# Editing a minibinder against a bacterial DUF3303 domain-containing protein

Our target is a bacterial DUF3303 domain-containing protein.

Target sequence: MLRRRVVSRCRFPALMLPRSGSDVSFTKENNMKFLVAYSSAPNVREEGYKAFAQMSDADDAADHPGVTLIGRWHNLGQGSGLAICESDDAAAVHAWAFNWNKILDVEIAPVLDDDECRTLVKGKLGL

Starting binder: GAPPFADLFVLMLEESDRRTEAFIRAEGLDEGDEEDRRRVAAKASEIFDEILARDLPEWRAALQ

In silico complex, binder last:
Amino acid sequence: MLRRRVVSRCRFPALMLPRSGSDVSFTKENNMKFLVAYSSAPNVREEGYKAFAQMSDADDAADHPGVTLIGRWHNLGQGSGLAICESDDAAAVHAWAFNWNKILDVEIAPVLDDDECRTLVKGKLGL
Amino acid sequence: GAPPFADLFVLMLEESDRRTEAFIRAEGLDEGDEEDRRRVAAKASEIFDEILARDLPEWRAALQ
């Protein structure tokens, strides 16, 4: 009589289970911040500003799904400006820039806010 | 849902170019001439304002 040996005792230390009993917490470490700097060609600049002046909040949101706009500032005299945004998906930030790339040159860089910067520097310097 | 506004903006630029080219042809304008360039620029600005006010709302409705 062969007893079925249950190897389950060795397989099933569920030590890789999610932490039980804790709430899901949101952390900023999963979202990255980006600088998005743009400039327009002079030949489409006026049209671009007329169109932007007519954009609704819904129009704007439809341009950057998956990206939270923290703030956007315009340097009207040069047809340029910048935004600070948050996303957990760098491709979403690039998709936003690509939507406008026919009329805007766009630069994207990851950045840190003051608290993130302070935390990193303190950790690195043992402060 | 709604298309990115950047896509609509490209359509507005294309339509503006088309109407501006038609204006140049209809008026026999020479873009080598400084005064004719000023007329073209003024008309292009007017055309784009019309596209924003009239054509864009119709395009949005058609894309719903």
């Amino acid at each position: 009589m062969l007893r079925r040996r249950v190897v389950s005792r060795c397989r099933f230390p569920a030590l890789m289970l999610p932490r039980s009993g804790s709430d899901v917490s949101f952390t900023k470490e999963n979202n990255m911040k980006f600088l998005v700097a743009y400039s327009s060609a002079p030949n489409v600049r006026e049209e671009g500003y007329k169109a932007f002046a007519q954009m609704s909040d819904a129009d704007d949101a439809a341009d950057h799904p998956g990206v939270t706009l923290i703030g956007r500032w315009h340097n009207l005299g040069q047809g340029s400006g910048l935004a600070i945004c948050e996303s957990d998906d760098a491709a979403a930030v690039h998709a936003w820039a690509f939507n406008w790339n026919k009329i805007l040159d766009v630069e994207i860089a990851p950045v840190l806010d003051d608290d993130e910067c302070r935390t990193l520097v303190k950790g690195k310097l043992g402060l | 849902g709604a298309p990115p506004f950047a896509d609509l903006f490209v359509l507005m630029l294309e339509e503006s170019d088309r109407r501006t080219e038609a204006f140049i042809r209809a008026e026999g304008l020479d873009e080598g001439d400084e005064e004719d360039r000023r007329r073209v620029a003024a008309k292009a600005s007017e055309i784009f304002d019309e596209i924003l006010a009239r054509d864009l709302p119709e395009w949005r409705a058609a894309l719903q």

Every structure and binding effect here is computed rather than measured.

## Trial 1: Ala42 to Glu, Phe48 to Trp

We begin in the binder's second helix, where Ala42 has no steady target contact and Phe48 rests against the target's Glu47 and Lys50. The variant's predicted grip loosens. No reliable pose emerges, and we cannot separate the two edits.

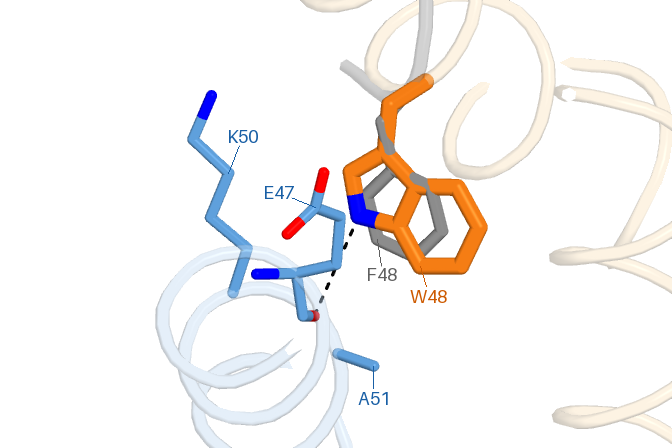
Phe48 to Trp near the target's Glu47, Lys50 and Ala51, with the old side chain gray, the new one orange and target residues blue. In every panel, a dashed line is a polar contact in that particular model; the discussion ignores those that don't recur across predictions.

## Trial 2: Phe48 to Trp

Now take the tryptophan alone, replacing the ring against the target's Glu47 and Lys50. This form is predicted to grip less tightly. Its placement is uncertain; perhaps the larger ring fits poorly against those side chains.

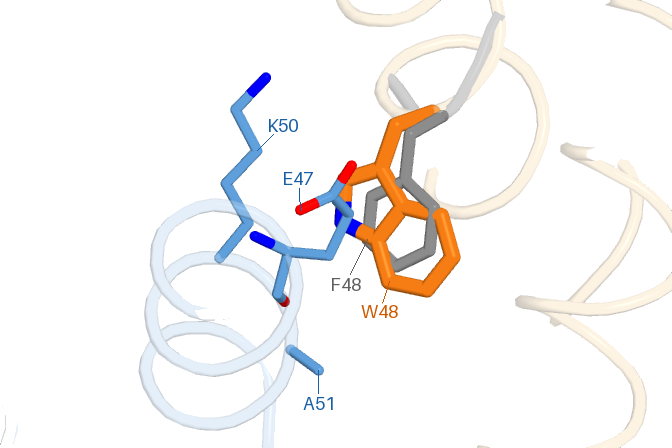
Phe48 to Trp, laid onto the earlier pose, near the target's Glu47, Lys50 and Ala51.

## Trial 3: Phe9 to Gln

In the binder's first helix, Phe9 nestles among the target's Glu47, Gly48, Ala51, Trp100 and Ile103. The prediction is reduced binding. We get no dependable pose, plausibly because a polar amide is a poor substitute for a ring in this largely nonpolar patch.

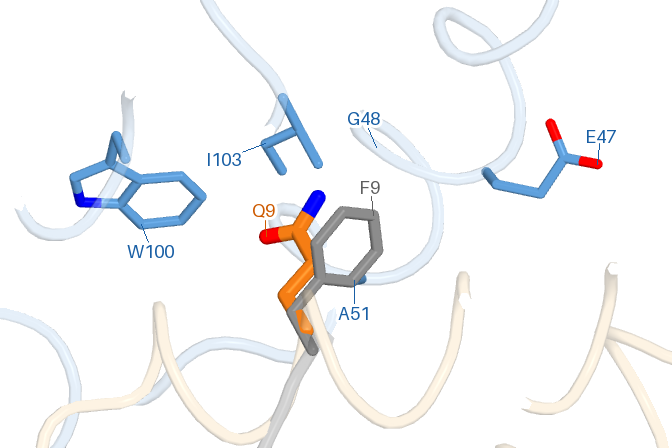
Phe9 to Gln among the target's Glu47, Gly48, Ala51, Trp100 and Ile103.

## Trial 4: Phe48 to Trp, Glu58 to Ala

Here we replace the ring beside the target's Glu47 and Lys50, along with the binder's Glu58, which has no lasting contact. The modelled grip loosens. The pose is uncertain, as with tryptophan alone, so alanine offers no apparent rescue.

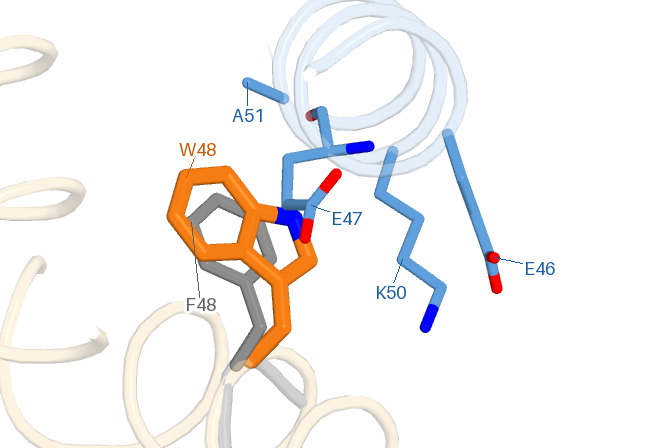
Phe48 to Trp, laid onto the earlier pose, near the target's Glu46, Glu47, Lys50 and Ala51.

## Trial 5: Ala2 to Gly, Phe48 to Arg

Ala2, in the binder's opening loop, only grazes the target's Ala62, while Phe48 meets its Glu47 and Lys50. This form is expected to grip far less tightly. Without a trustworthy pose, we suspect the edit at the more substantial contact, but this pair cannot settle it.

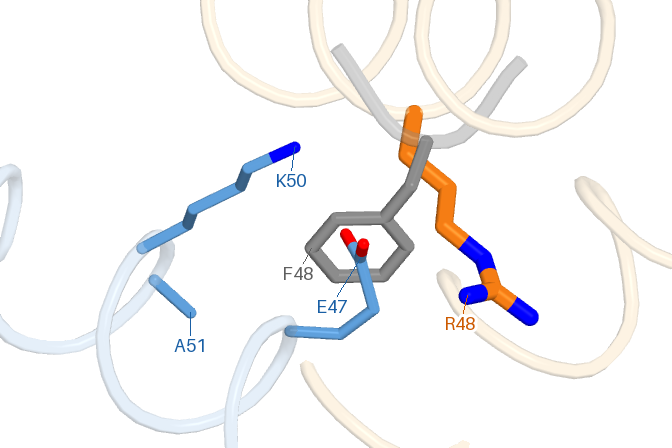
Phe48 to Arg near the target's Glu47, Lys50 and Ala51.

## Trial 6: Glu34 to Pro

Glu34, in the binder's second helix, has no steady partner on the target. Predicted binding stays about the same. Proline has no partner either, and is perhaps tolerated because it sits near the start of the helix. We keep the starting binder as the working design.

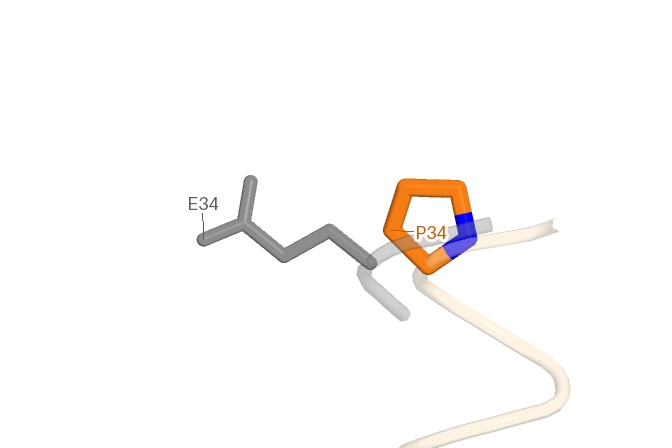
Glu34 to Pro, with no target residue close enough to draw.

## Trial 7: Phe5 to Tyr, Phe9 to Trp

The binder's Phe5 touches the target's Ala51, Met55, Asp59 and Trp100, with a backbone hydrogen bond to its Asp63. Phe9 fills the neighboring patch by the target's Ile103. The computed grip loosens. No convincing pose appears; either the added hydroxyl or the larger ring might crowd the site.

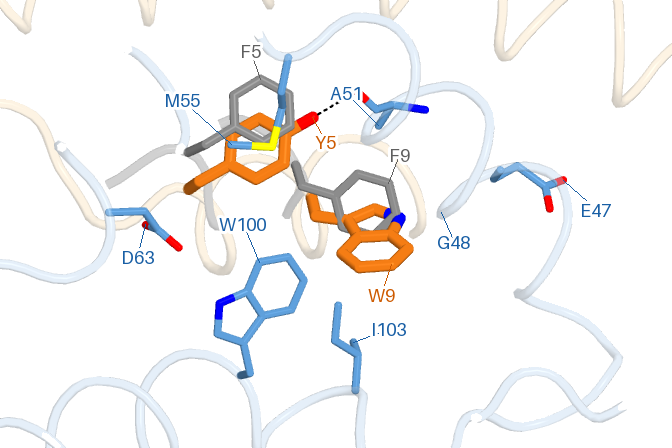
Phe5 to Tyr and Phe9 to Trp near the target's Ala51, Met55, Trp100 and Ile103.

## Trial 8: Phe48 to Arg

Now arginine alone replaces the ring against the target's Glu47 and Lys50. This form is predicted to grip far less tightly. The pose is unresolved, and we see that arginine suffices for the loss. Its charge may repel Lys50, although tryptophan's result suggests that shape matters too.

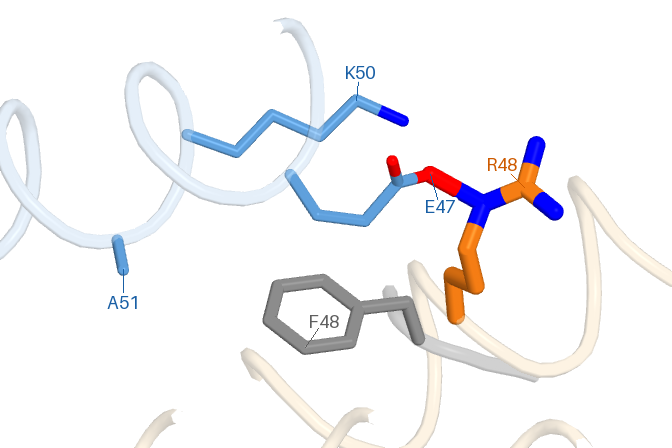
Phe48 to Arg beside the target's Glu47, Lys50 and Ala51.

## Trial 9: Ala6 to Val

Ala6, in the binder's first helix, touches the target's Asn99 and Trp100 and makes a backbone hydrogen bond to its Asp63. The prediction is greatly enhanced binding.

Valine loses that bond but extends its packing to the target's Lys102 and Ile103. The pose shifts: the binder's Leu56 reaches the target's Gln54 and Met55, and the binder's Trp59 also meets Met55, while Phe5 leaves the target's Asp59. This broader packing probably explains the gain. The Val6 variant becomes our working design.

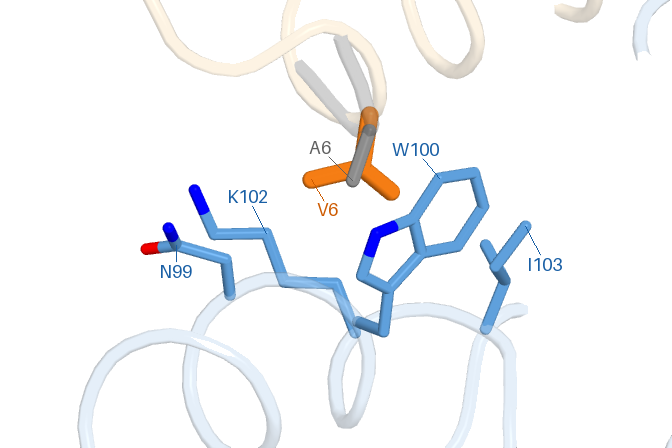
Ala6 to Val, with the old binder laid onto the new pose, near the target's Asn99, Trp100, Lys102 and Ile103.

## Trial 10: Glu34 to Pro, Phe48 to Trp

With Val6 in place, we edit the binder's noncontacting Glu34 and its ring against the target's Glu47 and Lys50. The predicted grip loosens sharply. There is no reliable pose, and the earlier single edits point toward tryptophan as the cause.

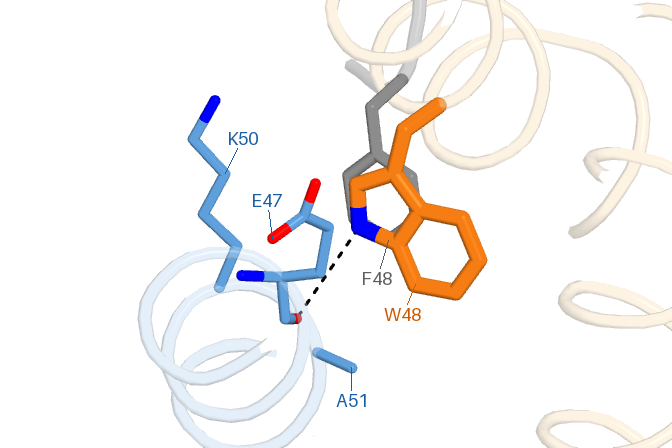
Phe48 to Trp near the target's Glu47, Lys50 and Ala51.

## Trial 11: Phe48 to Trp

Next, tryptophan alone enters the working design, where Phe48 still leans on the target's Glu47 and Lys50. This form is modelled to grip far less tightly. Its placement is again doubtful, so Val6 apparently makes no room for the larger ring.

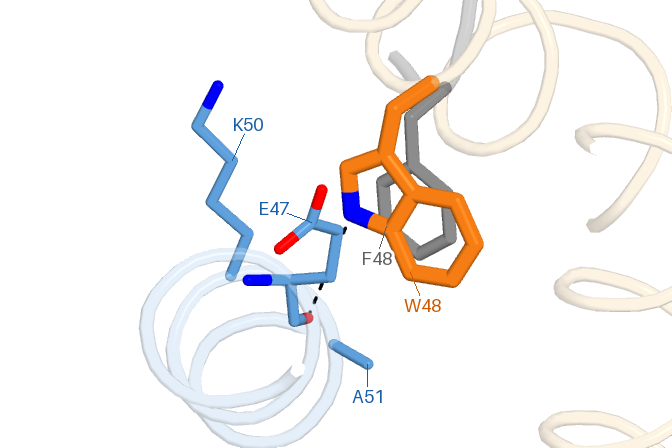
Phe48 to Trp beside the target's Glu47, Lys50 and Ala51.

## Trial 12: Val6 to Ala, Thr20 to Val

The binder's Val6 contacts the target's Asn99, Trp100, Lys102 and Ile103; Thr20, along the same helix, has no steady contact. The prediction is greatly reduced binding.

Alanine regains the backbone bond to the target's Asp63 but loses Lys102 and Ile103, and Val20 finds no partner. The pose shifts, restoring some starting contacts while pulling the binder's Leu56 and Trp59 off the target's Met55. That lost packing may be the cost, though neither edit is isolated.

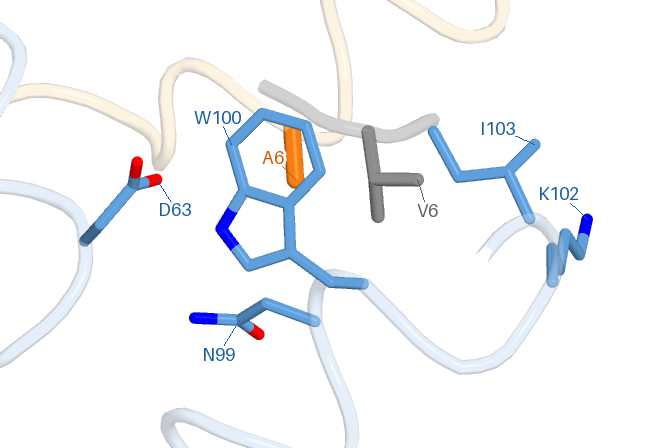
Val6 to Ala near the target's Asp63, Asn99, Trp100, Lys102 and Ile103.

## Trial 13: Arg18 to Met, Leu56 to Ser

Arg18, in the binder's first helix, has no lasting contact; Leu56, in the second, lies against the target's Gln54 and Met55. The expected grip loosens sharply. No credible pose remains. A small polar serine would plausibly forfeit leucine's packing, but the methionine edit could contribute.

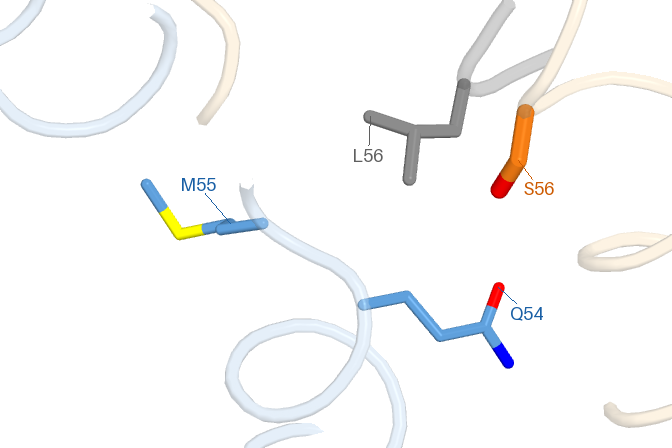
Leu56 to Ser near the target's Gln54 and Met55.

## Trial 14: Val6 to Ala, Asp55 to Ser

We edit the binder's Val6, which touches the target's Asn99, Trp100, Lys102 and Ile103, together with second-helix Asp55, which has no steady contact. This form is predicted to grip more tightly.

Ala6 again trades Lys102 and Ile103 for the backbone bond to the target's Asp63, but this time the binder's Leu56 and Trp59 stay on the target's Met55. Phe9 gains the target's Trp100 and Val10 its Lys102, while Asp7 loses a salt bridge to Lys102 and Leu52 leaves the target's Gln54.

Ser55 has no steady partner, so direct contacts don't explain its role. Removing a negative charge might ease the approach to the target's acidic Asp59. Both edits carry into the working design.

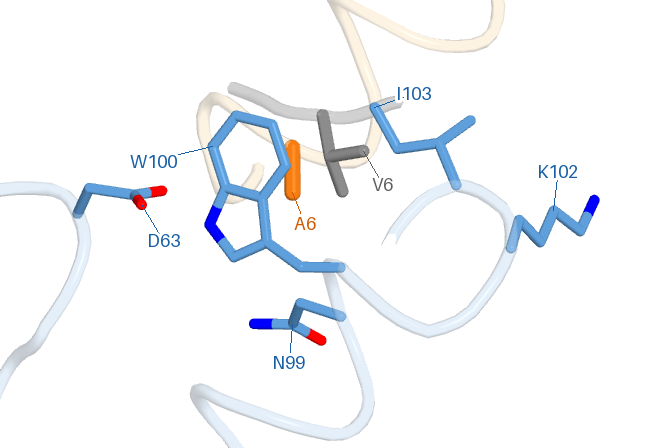
Val6 to Ala beside the target's Asp63, Asn99, Trp100, Lys102 and Ile103.

## Trial 15: Pro3 to Met, Phe48 to Trp

Pro3, in the binder's opening loop, has no regular partner, and Phe48 still meets the target's Glu47 and Lys50. The prediction is greatly reduced binding. The uncertain pose echoes the other Trp48 variants, though methionine's share is unknown.

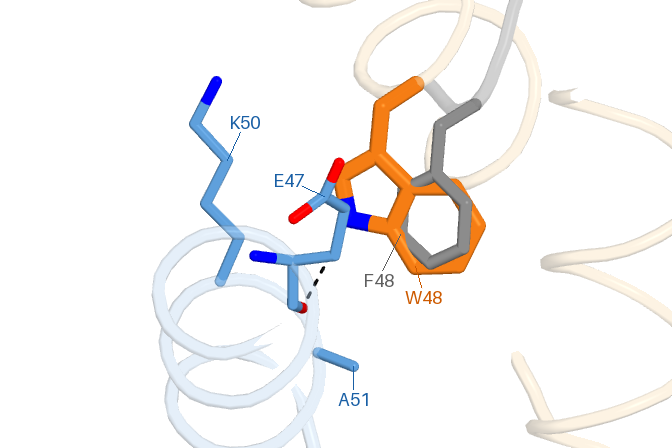
Phe48 to Trp near the target's Glu47, Lys50 and Ala51.

## Trial 16: Phe5 to Ile, Phe9 to Arg

The binder's Phe5 now touches the target's Ala51, Met55, Asp63 and Trp100, and Phe9 its Glu47, Gly48, Ala51, Trp100 and Ile103. The computed grip loosens sharply. We have no dependable pose; losing a ring at one position or burying a charge at the other could be responsible.

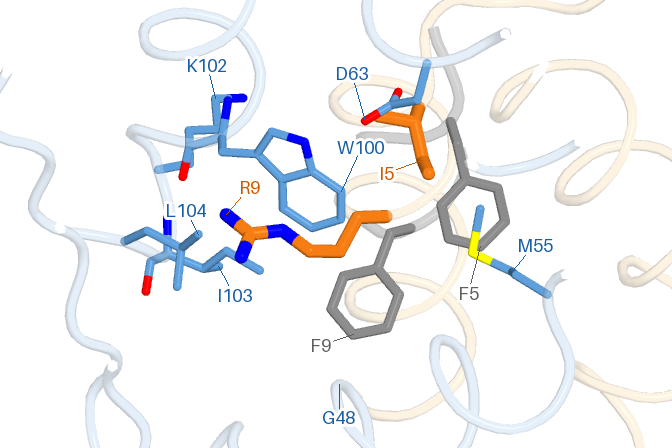
Phe5 to Ile and Phe9 to Arg, laid onto the earlier pose, near the target's Met55, Trp100 and Ile103.

## What this target wants

The best design comes from trial 14: GAPPFADLFVLMLEESDRRTEAFIRAEGLDEGDEEDRRRVAAKASEIFDEILARSLPEWRAALQ

It differs from the start only by Asp55 to Ser, yet its predicted binding is far better, with a confidently modelled interface.

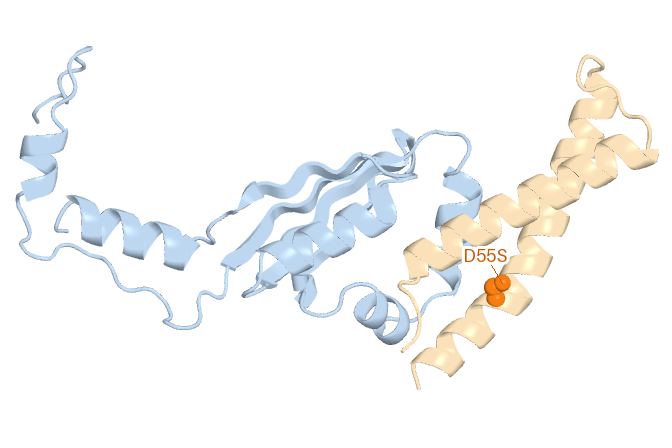
The final complex, with the target pale blue, the binder pale orange and the changed side chain as orange spheres.

The predictions favor keeping phenylalanine at binder positions 5 and 9, against the nonpolar surface around the target's Ala51 and Trp100, although position 5 is never edited alone. Position 6 suits a compact nonpolar residue: valine helps alongside Asp55, and alanine works with Ser55.

On the binder's second helix, they favor Phe48 against the target's Glu47 and Lys50, serine over aspartate at 55, and nonpolar packing from Leu56 and Trp59 onto the target's Met55. The model also retains polar links, untested by edits, from the binder's Ser45 and Asp49 to the target's Lys50, and from Arg60 to the target's Asp59.

They argue against tryptophan or arginine at binder position 48, glutamine at 9 and, less certainly, larger or charged replacements in the first helix's aromatic pair or serine at 56.